Editing a nanobody against the fluoride channel FluC

The target is the fluoride-specific ion channel FluC from Cyanophyceae: MPASLRSPLAIILGAIPGALARYYATIFLAGLFGNDLPYATFLINFSGCVGMGLVVTLATQPALMSPDLRLLLAVGFLGSYTTFSTYALEVTSLWRMGQLGQGVLYGLGSLGIGTIGVLLGSLIARRLTI

The starting binder is a nanobody: EVQLVESGGGLVQPGGSLRLSCAASGFNFSNYSMSWVRQAPGKGLEWVAVIGGSLGYTDYVDSVKGRFTISRDNAKKSLYLQMNSLRAEDTAVYYCARDPYGYYRGFYGFDVRGQGTLVTVSS

Predicted starting complex, target first:
């Protein structure tokens, strides 16, 4: 396989299941928790942030994660699994529907829980690598 | 089995009022945003209104805002649409729909809808 296609193909291979995972997870989580707030996007983005902290931390050890696997997981999968644009649209939709406080809470809460997610993922990765 | 059954349609004169009802069964009604959608003769589906499960947020298409009121009774698993100041262009089959994407005014569609109830506004 040409070296110029190796990185793009790794990203593609990750992006397809990432996008589908977000699609199906959204439907599943809406059925479980309802959608008085956008819980599905919140949980998807939190779990993706945990995943990013894990991947980035494991990748500090080259023997643990190849360059291709880093691209597949971080850029491909997590890049398509998580979403900023849908989250932002949900905030503005809450405001349009008169839910200003809920929109601010969801907006700032997503930022806060996302950063906690990355820290948690990093912690988990460090515990897995003594 | 998830079911939505609409009722309350009929013939009404311009300026009149009508109240649509929808009975829901087979799912946790209070968890879902619920929408009304309509299909005018020879046209596609148009999203009309949405109501949130517990928080009670509402949104309406501009053409019905101020005239239609969506409401729900979670204890009775029922959805309602109060239609006032009806116009000829409101003539359509009205469907009750479960809306897992309640934030997007029907952009992503609906996973379940009922059989519909016909509303005719005519002098």
């Amino acid at each position: 396989m040409p070296a110029s296609l190796r990185s793009p193909l790794a990203i593609i291979l990750g992006a397809i299941p990432g996008a589908l995972a977000r699609y199906y997870a959204t439907i599943f989580l809406a059925g479980l928790f309802g959608n008085d707030l956008p819980y599905a996007t919140f949980l998807i983005n939190f779990s993706g942030c945990v995943g990013m902290g894990l991947v980035v931390t494991l990748a500090t050890q080259p023997a643990l994660m190849s360059p291709d696997l880093r691209l597949l997981l971080a850029v491909g999968f997590l890049g398509s699994y998580t979403t900023f644009s849908t989250y932002a649209l949900e905030v503005t939709s809450l405001w349009r529907m008169g839910q200003l406080g809920q929109g601010v809470l969801y907006g700032l809460g997503s930022l806060g829980i996302g950063t906690i997610g990355v820290l948690l993922g990093s912690l988990i990765a460090r515990r897995l690598t003594i | 089995e998830v079911q939505l059954v609409e009722s309350g349609g009929g013939l009404v004169q311009p300026g009149g009022s009508l109240r649509l009802s929808c009975a829901a069964s087979g799912f946790n009604f209070s968890n879902y945003s619920m929408s009304w959608v309509r299909q005018a003769p020879g046209k596609g589906l148009e999203w009309v209104a949405v109501i949130g499960g517990s928080l009670g947020y509402t949104d309406y298409v501009d053409s019905v805002k101020g005239r239609f009121t969506i409401s729900r009774d979670n204890a009775k698993k029922s959805l309602y649409l109060q239609m006032n100041s009806l116009r000829a262009e409101d003539t359509a089959v009205y469907y009750c729909a479960r809306d897992p994407y309640g934030y997007y005014r029907g952009f992503y569609g609906f996973d379940v809808r009922g059989q519909g109830t016909l509303v005719t506004v005519s002098s």

The site centers on a target loop, Gly34, Asn35 and Asp36, flanked by helical surfaces that include Tyr23 to Gly31 and Thr86 to Met97. All structures and binding effects described here are computed predictions rather than measurements.

Each design edits the template, meaning the best binder so far, which is initially the starting nanobody. Edited residues always belong to the binder, and numbering is sequential along each chain, with no antibody scheme.

The first design combines Tyr32Phe, Tyr103Ile and Arg105Gln. Tyr32 rests on target Gly31, Tyr103 hydrogen-bonds to the target backbone from Asn35 to Leu37, and Arg105 lies near target Arg96. In this variant, the predicted interaction is weakened, so the template stays. Ile103 touches target Asp36, Glu90, Ser93 and Met97 without hydrogen bonds, while Gln105 removes a pairing of like charges. No single edit can be blamed.

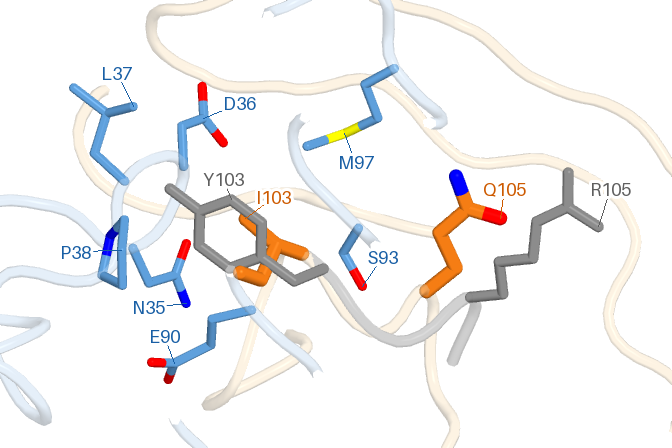
Tyr103Ile and Arg105Gln with target Asn35 to Pro38 and Met97, showing old side chains in gray, new ones in orange and target residues in blue. Dashes in these pictures mark polar contacts in a single prediction; only those that persist from model to model count as bonds in the text.

Next come Tyr57Lys, Tyr101Leu, Gly102Tyr and Tyr104Arg. The three tyrosines touch target residues including Met97, Thr26 and Leu89, respectively, and Gly102 grazes target Asn35. If these edits go ahead, the template is expected to remain the better binder. No reliable pose emerges, possibly because three aromatic contacts disappear together.

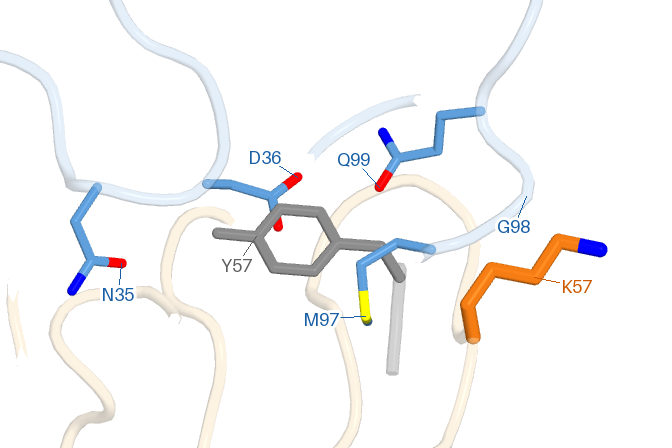
Tyr57Lys with target Asn35, Asp36 and Met97.

Another design joins Tyr32Phe and Tyr103Ile with Asp99Asn. Tyr32 touches target Gly31, Tyr103 grips the target loop, and Asp99 makes a backbone hydrogen bond to target Asn35. The set is classed as affinity-enhancing in the prediction and becomes the template. Phe32 adds target Ala30, Asn99 keeps the backbone bond, and Ile103 touches only target Met97. Removing a negative charge near the loop carrying target Asp36 may help, but this design also differs from the first in retaining Arg105.

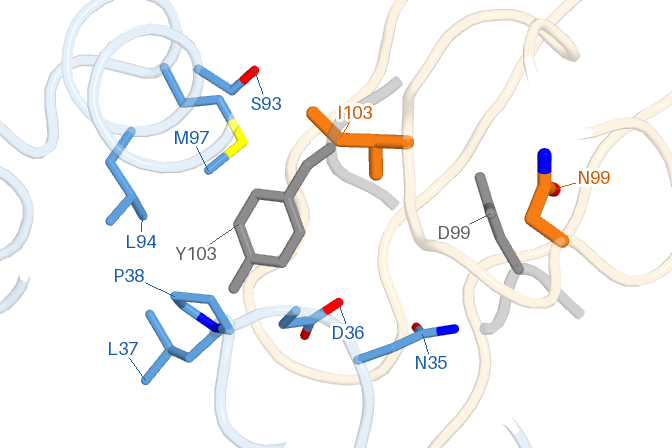
Tyr103Ile and Asp99Asn with target Asn35, Asp36 and Met97.

Asn28Gln, Ser54Tyr and Pro100Ser follow. Asn28 brushes target Gly31, Ser54 hydrogen-bonds to target Asp36, and Pro100 touches target Ile27 while its backbone bonds to target Asn35. With these edits, the modelled association seems to deteriorate sharply. The binder shifts, Tyr54 hardly reaches Asp36, and Gln28 and Ser100 find no stable partners. Losing bonds to both target loop residues is a plausible cause.

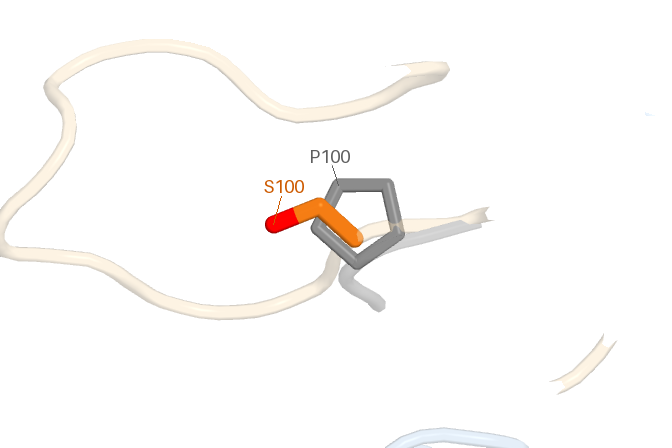
Pro100Ser, with the old binder laid onto the new pose.

The next edits are Phe32Thr, Gly53Asn, Ser54His and Tyr101Met. Phe32 covers target Ala30 and Gly31, Gly53 and Ser54 bond to target Asp36, and Tyr101 meets target Tyr23 and Thr26. In this variant, the predicted interaction is greatly weakened. The binder cannot be placed with confidence. Larger side chains may crowd Asp36 while two rings are withdrawn from the helical surface.

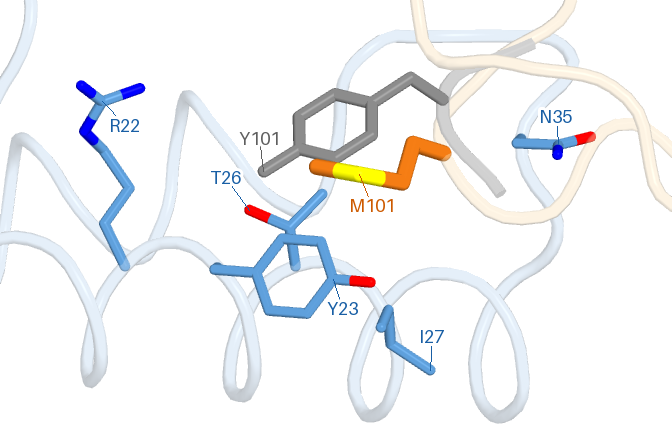
Tyr101Met with target Tyr23, Thr26 and Ile27.

Ser33Tyr, Tyr57Ile, Gly102Tyr and Ile103Val come together. Ser33 hydrogen-bonds to target Asn35, which Gly102 skims, while Tyr57 and Ile103 lean on target Met97. If these edits go ahead, the template will be the far better binder, by prediction. Both new tyrosines contact the target loop, Tyr102 extensively, but Val103 loses its contact and binder Tyr108 leaves target Leu89. The added bulk may displace useful packing nearby.

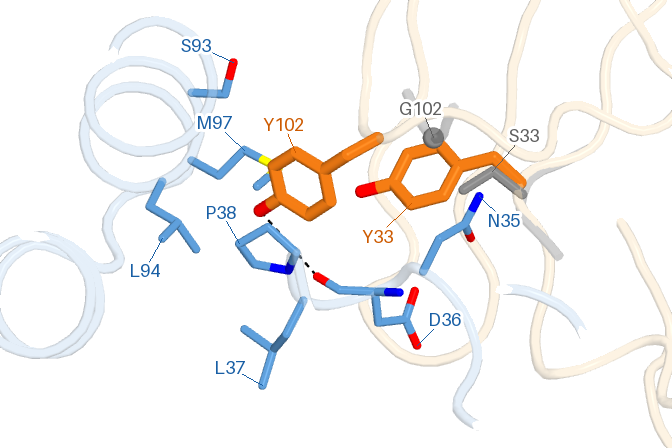
Gly102Tyr and Ser33Tyr with target Asn35 to Pro38, Leu94 and Met97.

Phe32Glu, Ser33Gly and Asp111Gly alter the ring on target Ala30 and Gly31, a hydrogen-bond partner of target Asn35, and a faint contact with target Ile27. The computed classification is strongly affinity-reducing. No dependable pose results, though a charged glutamate probably suits the small, nonpolar patch poorly.

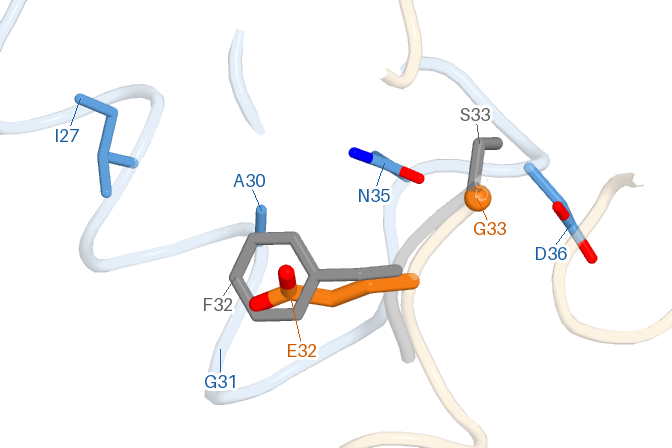
Phe32Glu and Ser33Gly laid onto the earlier pose, with target Ala30, Gly31 and Asn35.

Phe32Tyr and Ile103Tyr restore two starting residues, alongside Pro100Leu. Phe32 sits on target Ala30 and Gly31, Ile103 on target Met97, and Pro100 by target Ile27 and Asn35. With these edits, the predicted association deteriorates markedly. Tyr32 gains a hydrogen bond to Gly31, but Tyr103 does not recover its original ones. Leu100 reaches target Tyr23 and Ile27 without the backbone bond to Asn35, a loss that may contribute.

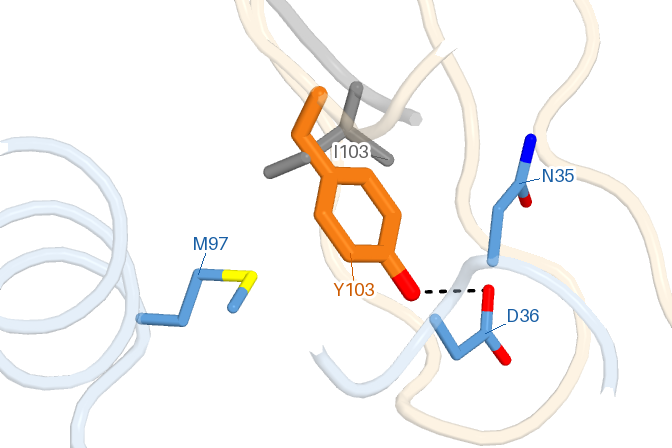
Ile103Tyr with target Asn35, Asp36 and Met97.

Leu55Lys, Pro100Leu, Arg105Gln and Gly109Ala form the next design. Leu55 touches target Asp36 and Leu37, Pro100 meets target Ile27 and Asn35, and the other two lack lasting contacts. In this variant, the predicted interaction is strengthened, and it becomes the template. Lys55 holds Asp36, while Leu100 lies against target Tyr23 and Thr26 and this time keeps the backbone bond to Asn35. Binder Asn28 and Gly102 gain hydrogen bonds, and binder Tyr101 reaches target Thr86. Leucine may suit the helix provided the loop stays held, although its effect is not isolated.

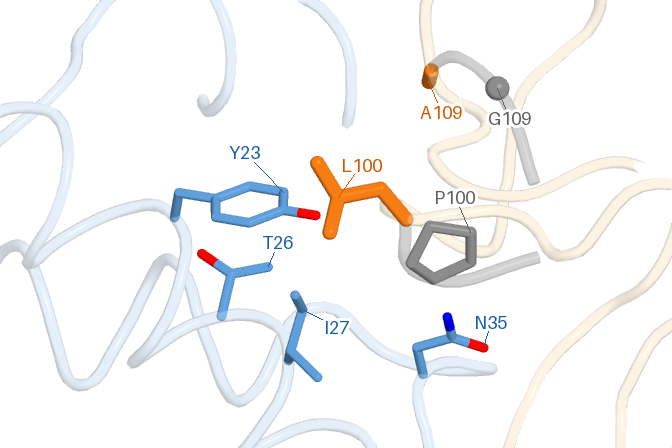
Pro100Leu and Gly109Ala with target Tyr23, Thr26, Ile27 and Asn35.

Gly52Pro, Tyr101Phe and Ala109Asp follow. Gly52 grazes target Asp36, Tyr101 spans target Thr26 and Thr86, and Ala109 has no regular partner. If these edits go ahead, the template is predicted to bind far better than the variant. The binder moves, Phe101 trades Thr86 for target Tyr23 and Ile27, and binder Leu100 loses its helix packing. The ring may be competing for the leucine's place.

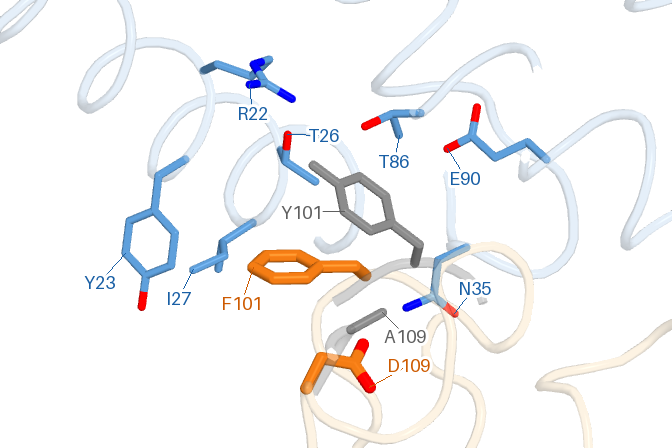
Tyr101Phe and Ala109Asp with target Tyr23, Thr26, Ile27 and Thr86.

Ser30Lys and Phe107Leu change two residues that make no persistent contact with the target. The pair is predicted to be affinity-enhancing and is carried into the template. Neither new side chain settles on the target, and binder Gly102 loses its backbone bond to target Asn35. The contacts do not explain the gain.

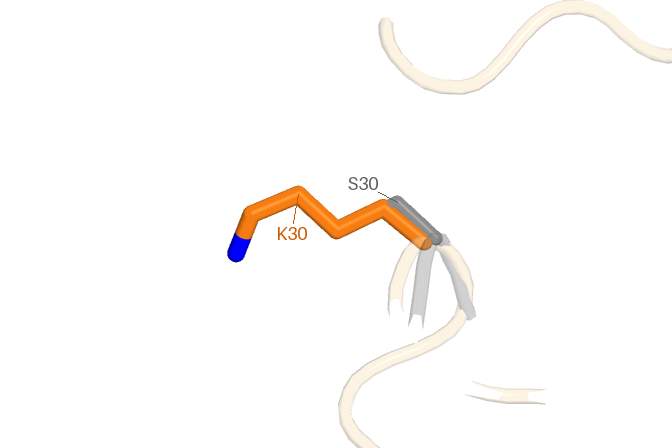
Ser30Lys, with no target residue near enough to draw.

Leu100Gln, Ile103Leu and Tyr104Ile all fall in CDR3, the binder's third binding loop. The old residues cover target Tyr23 and Thr26, Asp36 and Met97, and Leu89, respectively. With these edits, the modelled association seems to deteriorate severely. No trustworthy pose is found, perhaps because packing on both helical surfaces is disturbed at once.

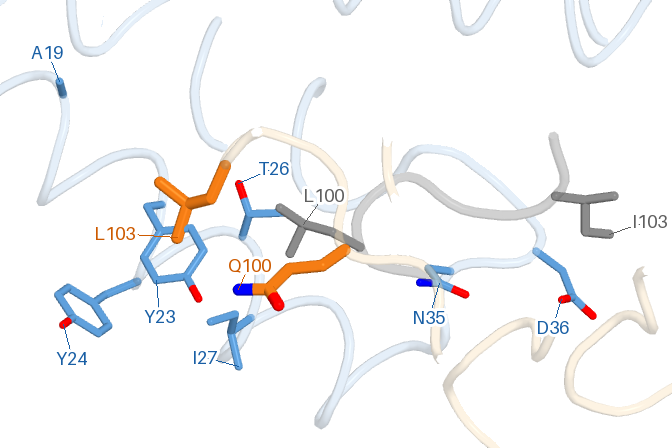
Ile103Leu and Leu100Gln laid onto the earlier pose, with target Tyr23, Thr26 and Asp36.

Next are Asn28Val, Gly52Ser, Arg98Tyr and Tyr108His. Asn28 bonds to the backbone of target Gly31, Tyr108 rests on target Leu89, and Gly52 and Arg98 only brush the target. In this variant, the computed interaction is much weakened. Val28 and His108 lose their contacts, while Ser52 and Tyr98 remain marginal. Valine's side chain cannot hydrogen-bond and histidine offers less nonpolar surface, which may explain part of the drop.

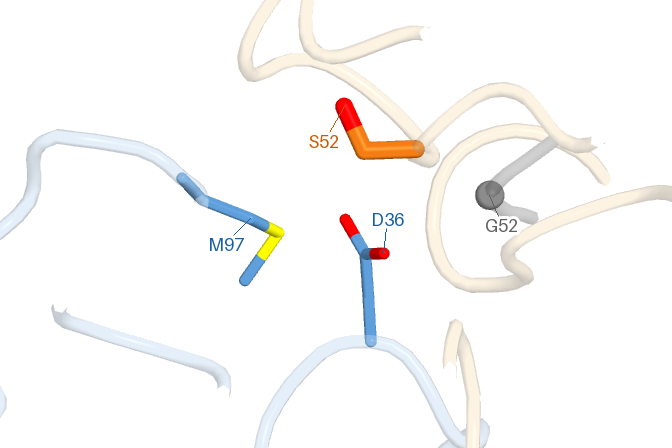
Gly52Ser with target Asp36 and Met97.

Tyr101Trp, Ile103Leu and Tyr104Thr replace residues touching target Thr26 and Thr86, Asp36 and Met97, and Leu89, respectively. If they go ahead, the template is expected to stay far ahead as a binder. The pose changes, Trp101 keeps only Thr26, and Leu103 and Thr104 scarcely reach the target. Side-chain shape and reach probably matter along this stretch.

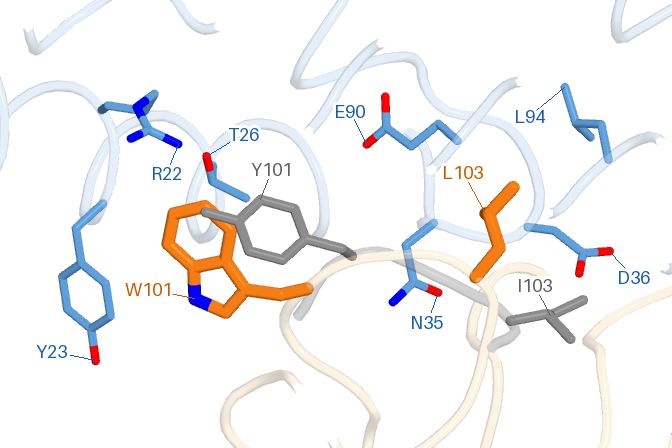
Tyr101Trp and Ile103Leu with target Thr26, Asp36 and Glu90.

Phe32Asn, Leu100Val and Gly102Tyr alter the ring on target Ala30 and Gly31, the leucine on target Tyr23 and Thr26, and the glycine beside target Asn35. The predicted classification is strongly affinity-reducing. The binder's placement is uncertain, so lost nonpolar packing and crowding at the loop are only possible reasons.

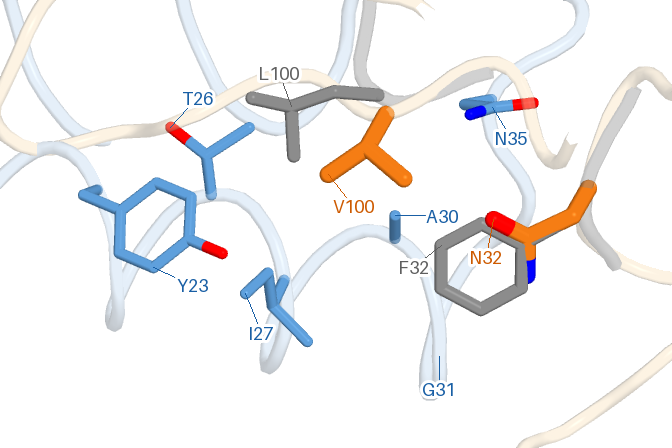
Leu100Val and Phe32Asn laid onto the earlier pose, with target Tyr23, Thr26, Ala30 and Gly31.

Another design makes Asn31Phe, Tyr57Lys, Ile103Glu and Tyr104Arg. Asn31 bonds to target Gly31 and Asn35, Tyr57 and Ile103 share target Met97, and Tyr104 touches target Leu89. With these edits, the predicted association deteriorates steeply. Phe31 loses the Gly31 bond and Lys57 moves to target Gln99. Glu103 lies near target Glu90 and Arg104 near target Arg96, so repulsion between like charges probably contributes.

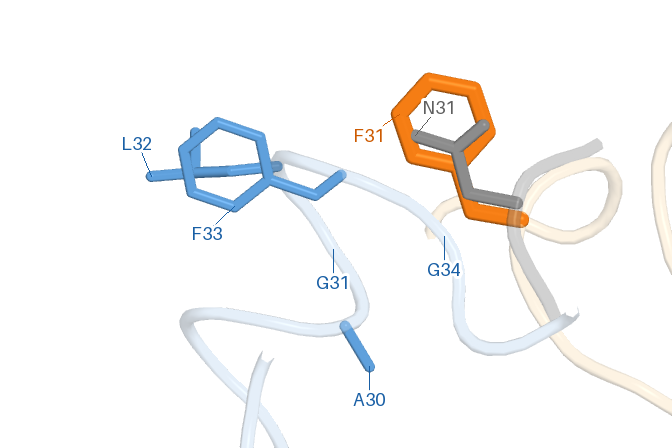
Asn31Phe with target Ala30 to Gly34.

The best design overall carries Ser30Lys, Tyr32Phe, Leu55Lys, Asp99Asn, Pro100Leu, Tyr103Ile, Arg105Gln, Phe107Leu and Gly109Ala. It is predicted to bind far better than the starting nanobody, with a confidently modelled interface.

Its sequence is: EVQLVESGGGLVQPGGSLRLSCAASGFNFKNFSMSWVRQAPGKGLEWVAVIGGSKGYTDYVDSVKGRFTISRDNAKKSLYLQMNSLRAEDTAVYYCARNLYGIYQGLYAFDVRGQGTLVTVSS

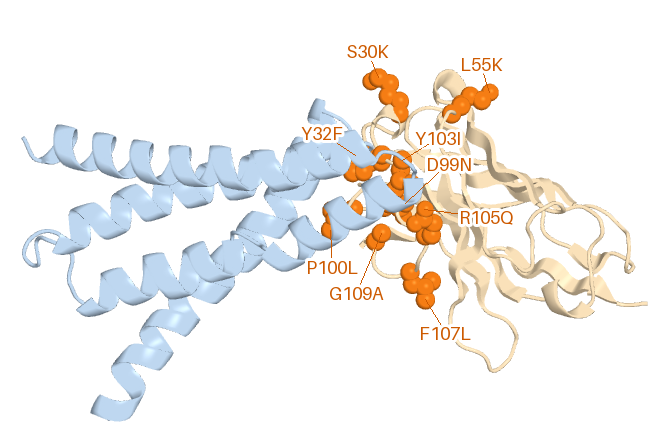
The final complex, with the target in pale blue, the binder in pale orange and side chains that differ from the start as orange spheres.

The predictions favor a binder that holds the target loop through its backbone: binder positions 31, 33, 99 and 100 bond to target Asn35, and 53 and 54 to target Asp36. Small residues at binder positions 33, 52 to 54 and 102 appear to leave room for this, and the better designs have neutral asparagine at 99. Binder Asn28 and Asn31 add hydrogen bonds to target Gly31, as binder Asp111 does to target Tyr23.

Around that center, the predictions favor nonpolar and aromatic packing: phenylalanine at 32 on target Ala30 and Gly31, leucine at 100 on target Tyr23 and Thr26, and tyrosine at 101 across target Thr26 and Thr86. Binder Tyr57 and Ile103 cover target Met97, and binder Tyr104 and Tyr108 cover target Leu89. Because the edits come in groups, these preferences are inferences. The predictions disfavor added bulk against the target loop, small or charged polar residues at 32, replacement of the tyrosines at 101 and 104, and like charges beside target Glu90 or Arg96.